Side-chain edits in a minibinder against a bacterial ACT domain

The target is the ACT domain of the bifunctional uridylyltransferase/uridylyl-removing enzyme from Pseudomonas syringae pv. tomato. The site consists of a largely hydrophobic helix, the exposed edge of a neighbouring beta sheet and the loops around them. All structures and binding effects described here are computed predictions, not measurements.

Target sequence: VLELLAPDRPGLLARIGKIFLEFDLSLQNAKIATLGERVEDVFFITDANNQPLSDPQLCSQLQEAIVKQLSVNSEPG

Starting binder, 85 residues: SRLARRRRAVRAMMRWHERLKRTLKNLGIPIKARMSIKDKVVTLTLTMDPKKVSDKQMADVYAIVDTFINNVKKVFPDKIEIILD

Predicted structure:
């Protein structure tokens, strides 16, 4: 389970989706909640074989990539 | 009035919901969309079979949902929930 608590910004979901694609991850389900200027997202993701992510290094790299997207507001595509 | 403004907001959200459904159909993405408008929360539920939706299609879905959220925020100041199920 990936939880994201962040300020809301346009195109955030599209960037997160690109990251999932780059890491060859499959989305099983998600709950995305936006209230005011805040976003609280929960993503249930697996590897390409629908197995839990077990590699701690991969999980850290995924989290870092997502945090970077929250800090960079200039890449729309 | 407040009631008239809410009615206009509801109609706008319904139009954006219909546009979202049309976009999914035009792209051939097999996702069923349902919207629920409550007093304090709007919920968009996207029902899908993960085996029938490719990762490339999901990237398009994320962009479509971003557009929906951005439009709804303009007329609905309360909570927006998106459920991909």
């Amino acid at each position: 389970v990936l939880e994201l608590l962040a300020p809301d910004r346009p195109g955030l979901l599209a960037r997160i989706g690109k990251i999932f694609l780059e890491f060859d991850l499959s989305l099983q389900n998600a709950k995305i909640a936006t209230l005011g200027e805040r976003v609280e997202d929960v993503f249930f993701i697996t590897d390409a074989n629908n197995q839990p992510l077990s590699d701690p290094q991969l999980c850290s790299q995924l989290q870092e990539a997502i945090v970077k997207q929250l800090s960079v507001n200039s890449e729309p595509g | 009035s407040r009631l008239a403004r809410r009615r206009r907001a509801v109609r706008a959200m319904m139009r954006w919901h219909e546009r979202l459904k049309r976009t999914l159909k035009n792209l051939g993405i097999p996702i069923k969309a349902r919207m629920s408008i409550k007093d304090k929360v709007v919920t968009l539920t996207l029902t899908m079979d993960p085996k029938k939706v490719s990762d490339k299609q999901m990237a398009d879905v994320y962009a479509i949902v971003d557009t929906f959220i951005n439009n709804v925020k303009k007329v609905f100041p309360d909570k927006i929930e998106i459920i991909l199920d």

The binder's second helix lies against the target helix, while its third strand pairs with the sheet edge through backbone hydrogen bonds from binder Ile80, Ile82 and Leu84 to target Thr34, Ile32 and Ala30. Each trial edits the parent, meaning the best binder so far.

Trial 1 changes Ile69 to Lys in the binder helix and Leu84 to Ile in the strand. Ile69 only grazes target Leu13, Ile32 and Thr34, while Leu84 rests on target Ala30. The predicted interface after these edits is more stable, and both are carried forward. Lys69 forms a salt bridge with target Asp8 and leans on Thr34, and Ile84 adds contact with target Leu27. Either the charge pairing or the extra packing could be responsible.

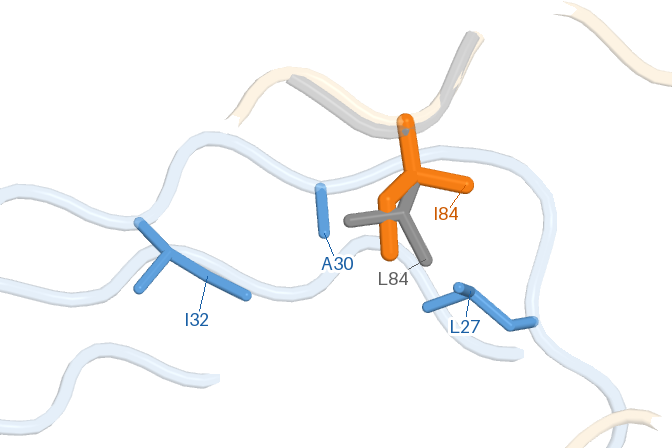
Leu84 to Ile, with the old side chain gray, the new one orange and target Leu27, Ala30 and Ile32 blue. The close-ups each come from a single predicted structure, whose polar contacts are dashed; a bond that most other predictions lack is treated as absent in the text.

Trial 2 changes Asp55 to Met in the helix and Asp78 to Gly in a loop. Asp55 hydrogen-bonds to target Ser26 near the like charge of Asp24, and Asp78 skims target Thr34 and Leu35. If tested, this pair is expected to come out level with the parent, which stays. Met55 spreads over target Asp24, Leu25, Ser26 and Ala48, and Gly78 remains peripheral. Added packing and relief of repulsion may simply offset the lost hydrogen bond.

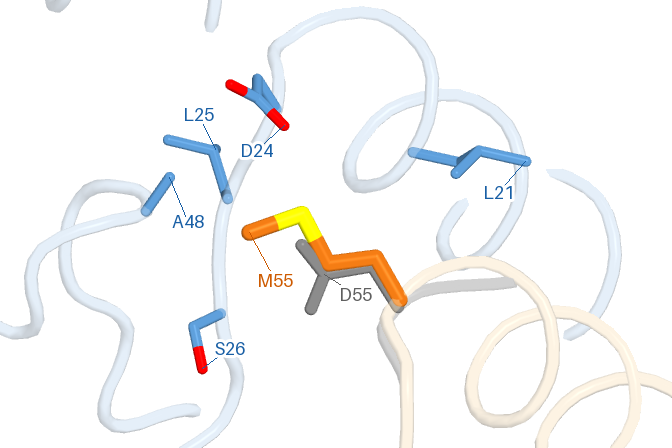
Asp55 to Met, beside target Asp24, Leu25, Ser26 and Ala48.

Trial 3 pairs Asp55 to Met with Tyr62 to Met, also in the helix. Asp55 again starts against target Ser26, and Tyr62 touches target Gly17, Phe20 and Phe43. With this combination, predicted binding gets better, and both edits enter the parent. Met55 sits as in trial 2, while Met62 meets target Leu13, Ile16, Gly17 and Phe43. This hydrophobic hollow may prefer a side chain without tyrosine's hydroxyl, although neither edit is tried alone.

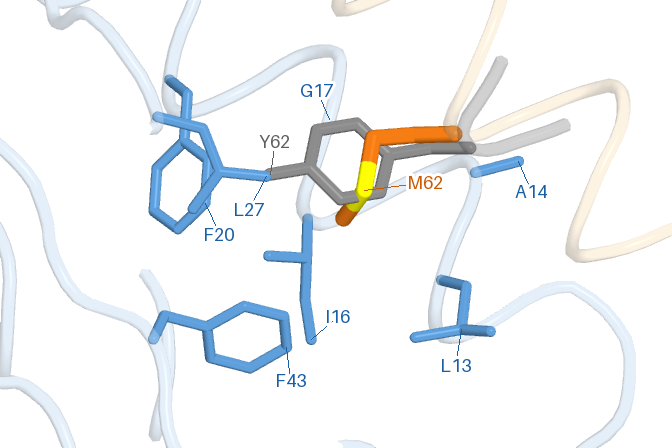
Tyr62 to Met, among target Leu13, Ile16, Gly17, Phe20 and Phe43.

Trial 4 changes Ile83 to Val, at a strand position that brushes target Ala30. Set against the parent, the variant is predicted to be an equivalent binder and is not kept. Val83 makes the same faint contact, so the missing methyl group probably contributes little.

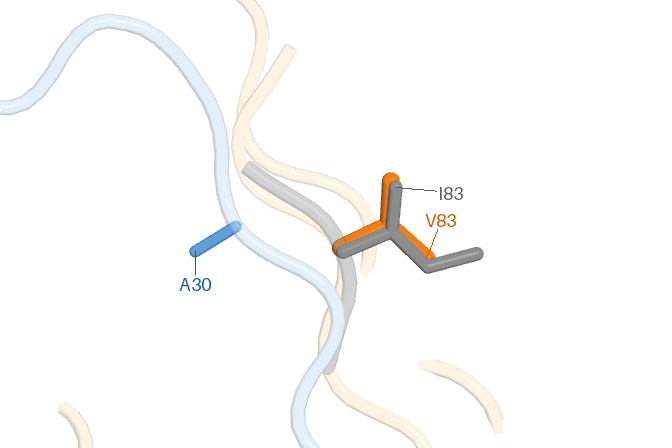
Ile83 to Val, next to target Ala30.

Trial 5 makes two helix edits, Ala63 to Phe and Lys69 to Asp. Ala63 hardly reaches target Ala14, whereas Lys69 pairs with target Asp8 and lies along Leu13 and Thr34. The computed outcome is a decline, so the parent stands. Phe63 rests on target Ala14, and Asp69 hydrogen-bonds to target Thr34 but puts a negative charge beside Asp8. Turning attraction into repulsion is the likely cost, though the phenylalanine may contribute.

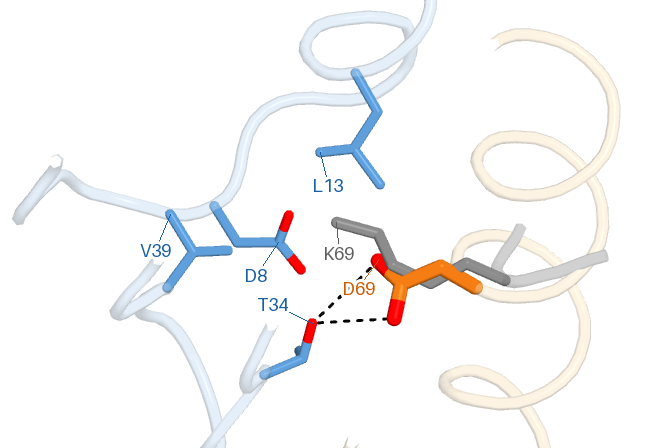
Lys69 to Asp, near target Asp8, Leu13 and Thr34.

Trial 6 changes Arg2 to Leu in the first helix and Glu81 to Val in the strand. Arg2 has no lasting target contact, and Glu81 lightly touches target Ile32. The modelled interface is plausibly as stable as before, and neither edit is kept. Leu2 stays out of the interface, while Val81 meets target Lys31. Small gains and losses elsewhere may cancel.

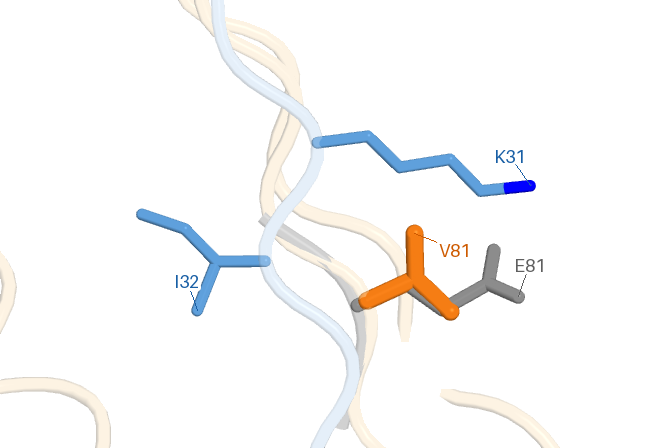
Glu81 to Val, beside target Lys31 and Ile32.

Trial 7 changes Met62 to Phe, in the hollow lined by target Leu13, Ile16, Gly17 and Phe43. In a test, it is expected to finish level with the parent, so methionine stays. The ring keeps those contacts and adds target Phe20 and Leu27, while binder Met55 shifts away from target Asp24 and Ala48. The hollow seems to accept either hydrophobic residue, and touching more of it brings no clear gain.

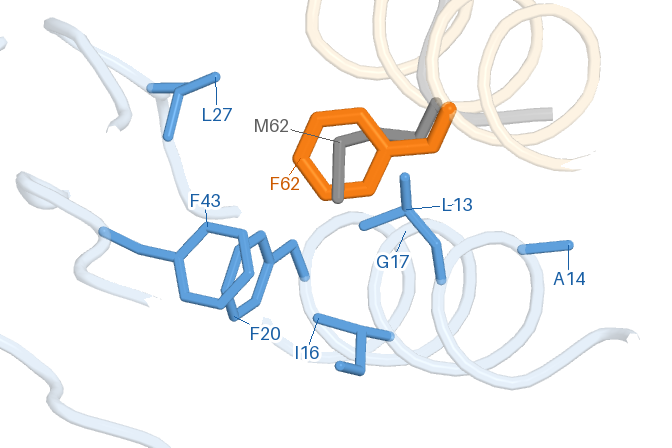
Met62 to Phe, among target Leu13, Ile16, Phe20, Leu27 and Phe43.

Trial 8 repeats Met62 to Phe in that hollow and adds Asp66 to Asn, one helical turn along. Asp66 hydrogen-bonds to the backbone of target Gly11 and Leu13 and also touches Ala14. Here predicted binding stays where it was, and the parent is unchanged. Phe62 sits as before, and Asn66 still lies against target Gly11 and Leu13 without the hydrogen bonds. Those bonds appear dispensable when a similarly shaped polar residue fills the space.

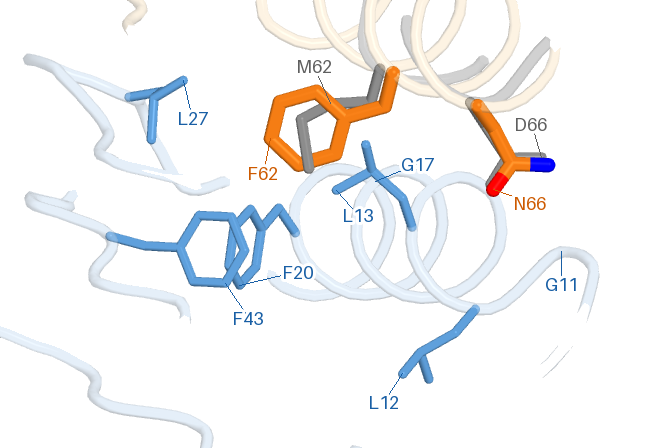
Met62 to Phe and Asp66 to Asn, with target Gly11, Leu13, Phe20 and Phe43.

Trial 9 changes Asp66 to Ile and Glu81 to Ile. Asp66 bonds to the backbone at the start of the target helix, and Glu81 grazes target Ile32. Set against the parent, this variant is predicted to be a far weaker binder and is dropped. Ile66 touches target Leu13 and Ala14 but leaves Gly11, Ile81 meets target Lys31, and binder Met55 loses much of its packing. Since valine is tolerated at 81, suspicion falls on Ile66. A helix start exposes backbone amides, which a branched hydrocarbon may shield from water without offering a polar partner.

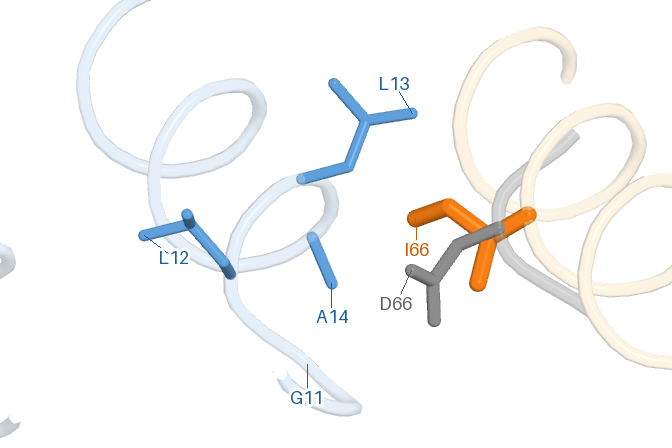
Asp66 to Ile, against target Gly11, Leu12, Leu13 and Ala14.

Trial 10 changes Ser36 to Glu in the binder's first strand and Met55 to Pro in its second helix. Ser36 makes no regular target contact, while Met55 covers target Asp24, Leu25, Ser26 and Ala48. The computed outcome is no change, and neither edit is adopted. Binder Glu36 remains uninvolved, and Pro55 touches target Leu21 instead. Proline is often tolerated near the beginning of a helix, which may apply here.

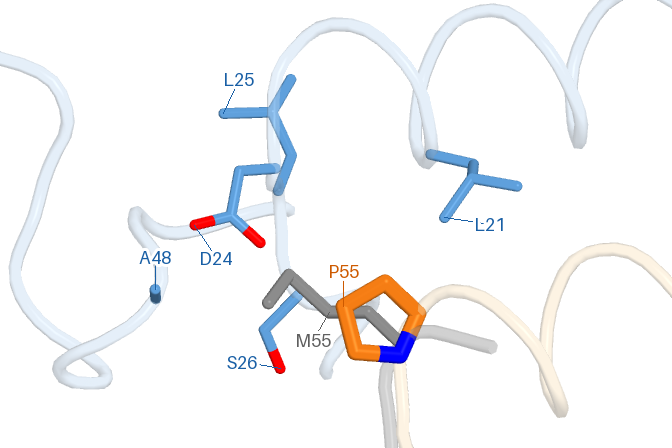
Met55 to Pro, near target Leu21, Asp24 and Ser26.

Trial 11 changes Lys56 to Val in the helix and Ile83 to Phe in the strand. The old residues just reach target Leu21 and Ala30, respectively. The predicted interface is about as stable as before, so the parent remains. Val56 settles against target Leu21 and Phe83 against target Lys31, but binder Ile82 loses its packing with target Ile32, possibly offsetting any gain.

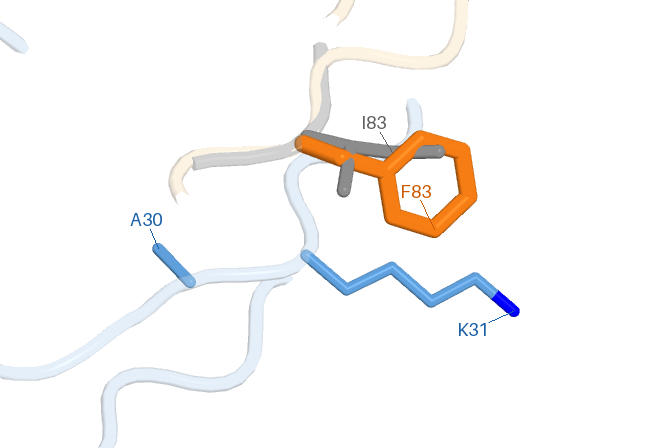
Ile83 to Phe, beside target Ala30 and Lys31.

Trial 12 changes Lys79 to Trp, at a strand position resting on target Leu35. If tested, it is expected to match the parent, and it is not kept. Trp79 extends across target Ala33, Thr34 and Leu35. The contacts do not explain why this broader coverage brings no benefit.

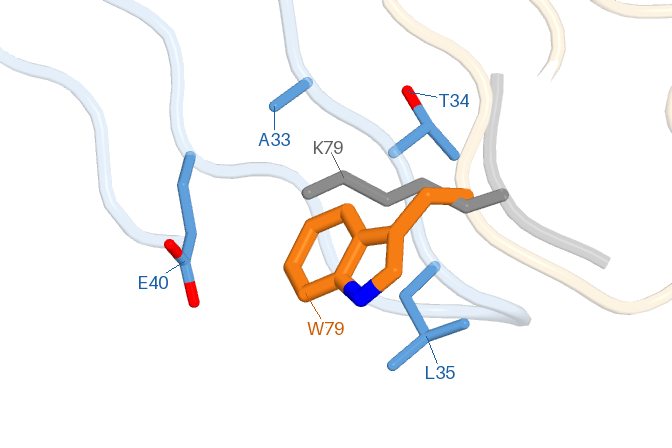
Lys79 to Trp, with target Ala33, Thr34 and Leu35.

Trial 13 changes Lys56 to Phe and Met62 to Asn. Lys56 skims target Leu21, and Met62 fills the hollow by target Ile16 and Phe43. With these edits, predicted binding gets far worse, and both are discarded. The binder cannot be placed reliably, so no new contacts can be described. A short polar amide in a hydrophobic hollow is the likelier cause, though Phe56 is not tried separately.

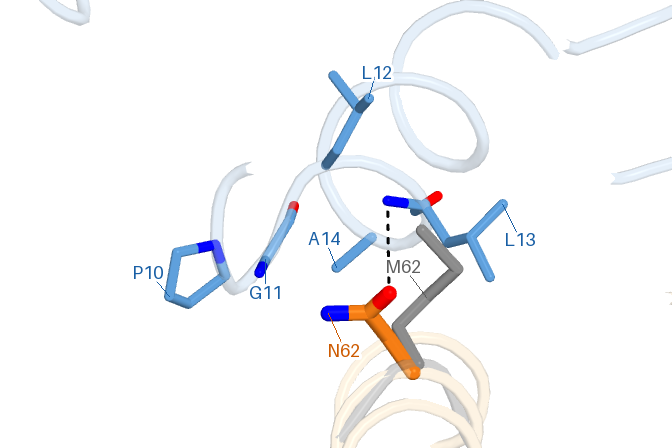
Met62 to Asn, with the old binder overlaid on the new pose, near target Pro10 through Ala14.

Trial 14 changes Met55 to Lys, over target Asp24, Leu25, Ser26 and Ala48. Compared with the parent, the variant is modelled as an equivalent binder, and methionine stays. Lys55 keeps these contacts and adds a salt bridge to target Asp24. Its long chain probably stands in for methionine, while the charge pair may only repay the cost of shedding water.

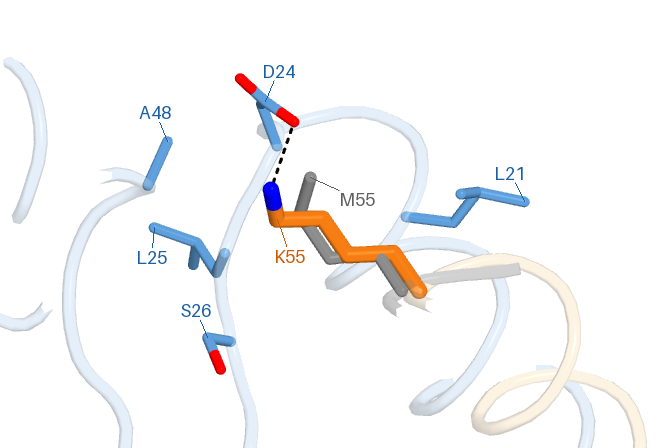
Met55 to Lys, beside target Asp24, Leu25, Ser26 and Ala48.

Trial 15 makes two helix edits, Ala59 to Leu and Met62 to Lys. Ala59 lies against target Leu21, and Met62 against target Leu13, Ile16, Gly17 and Phe43. The predicted outcome is a large decline, and the parent stands. The resulting placement is too uncertain to read contacts from. Burying a charge in the hollow would be costly, but the larger Leu59 could also crowd the target helix.

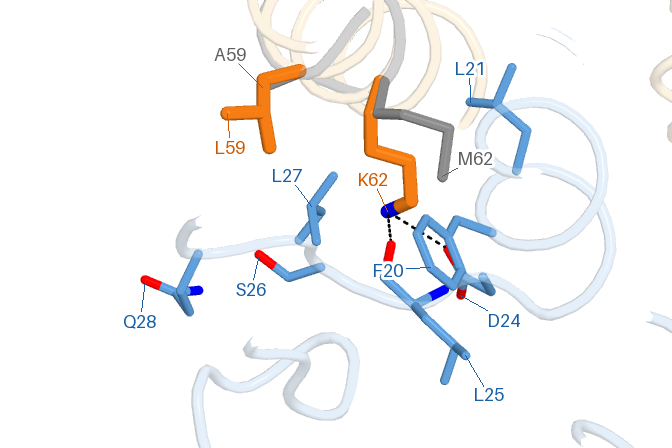
Met62 to Lys and Ala59 to Leu, with the old binder overlaid on the new pose, near target Phe20, Leu21 and Leu27.

Trial 16 changes Lys56 to Ile, where the lysine only brushes target Leu21. The computed interface is plausibly as stable as before, and the edit is left behind. Ile56 makes fuller contact with that leucine, as valine does in trial 11, suggesting that this contact is worth little.

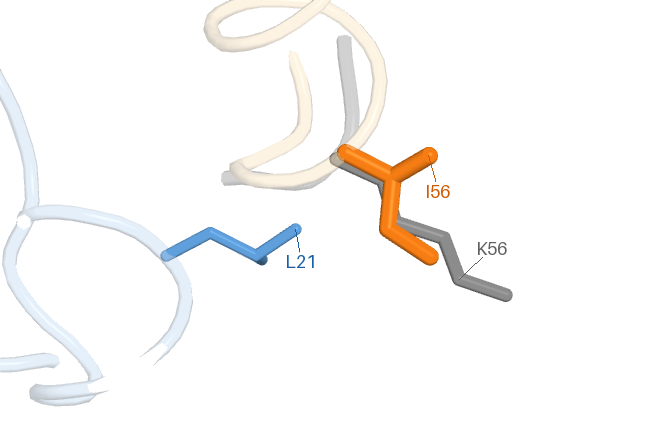
Lys56 to Ile, next to target Leu21.

Trial 17 changes Glu81 to Met and Ile82 to Leu in the strand. Glu81 grazes target Ile32, which Ile82 holds through both backbone bonding and side-chain contact. If tested, the pair is expected to come out slightly behind the parent, so it is not kept. Met81 touches target Ala33 and Leu82 retains both interactions, but binder Met62 loses target Phe43. The altered branching at 82 may disturb nearby packing, although the edits cannot be separated.

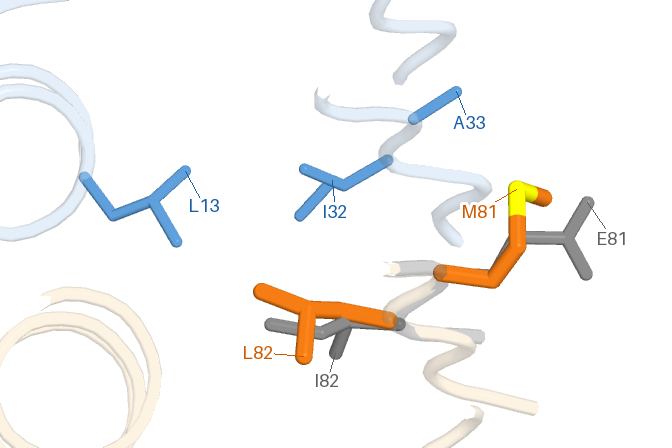
Ile82 to Leu and Glu81 to Met, with target Leu13, Ile32 and Ala33.

Trial 18 changes Val65 to Leu, at a helix position in light contact with target Leu13. Here predicted binding gets slightly better, and the edit is kept. Leu65 still only brushes that leucine, so its own contacts do not explain the gain. Binder Asp66 adds a hydrogen bond to the backbone of target Leu12, perhaps reflecting a small shift in how the helix sits.

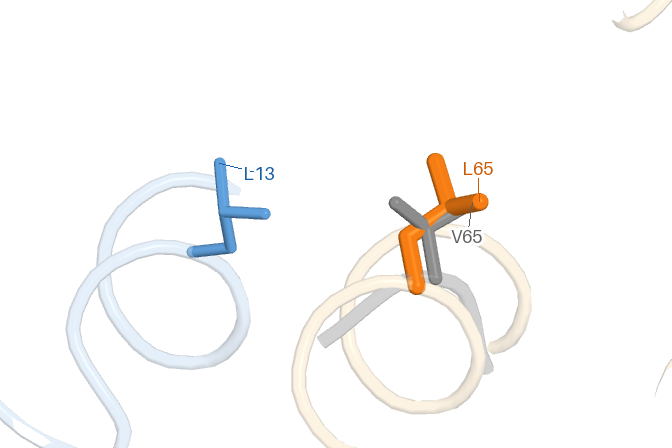
Val65 to Leu, next to target Leu13.

The best design overall comes from trial 18 and carries Asp55 to Met, Tyr62 to Met, Val65 to Leu, Ile69 to Lys and Leu84 to Ile. It is predicted to bind far better than the start, with a confidently modelled interface.

Final binder: SRLARRRRAVRAMMRWHERLKRTLKNLGIPIKARMSIKDKVVTLTLTMDPKKVSMKQMADVMAILDTFKNNVKKVFPDKIEIIID

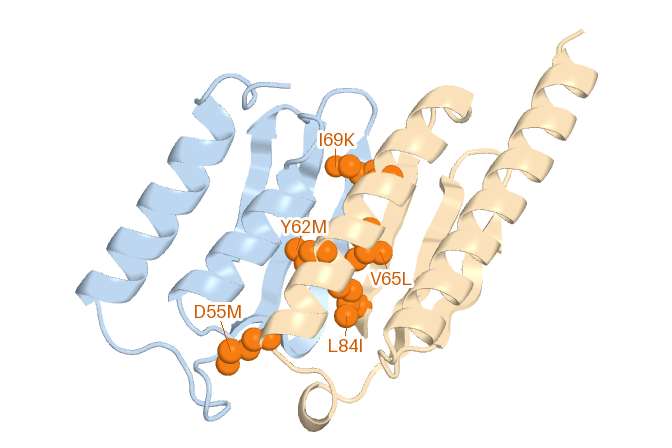
The whole final complex, with the target pale blue, the binder pale orange and side chains that differ from the start as orange spheres.

The predictions favor a binder that pairs a strand with the target's sheet edge and lays a helix alongside. Binder positions 80, 82 and 84 supply the backbone pairing, with isoleucine at each in the best design. On the helix, they favor hydrophobic Met or Phe at 62, small polar Asp or Asn at 66 by the start of the target helix, and Lys at 69, which joins binder Lys73 in facing target Asp8. Leucine at 65 adds a slight predicted benefit.

Binder position 55 accepts Met, Lys or Pro, and extra hydrophobic contact at 56, 79, 81 or 83 brings no predicted gain. The predictions argue most strongly against Asn or Lys at 62 and Ile at 66, and also against a negative charge at 69, though each of these warnings rests on a variant with a second edit.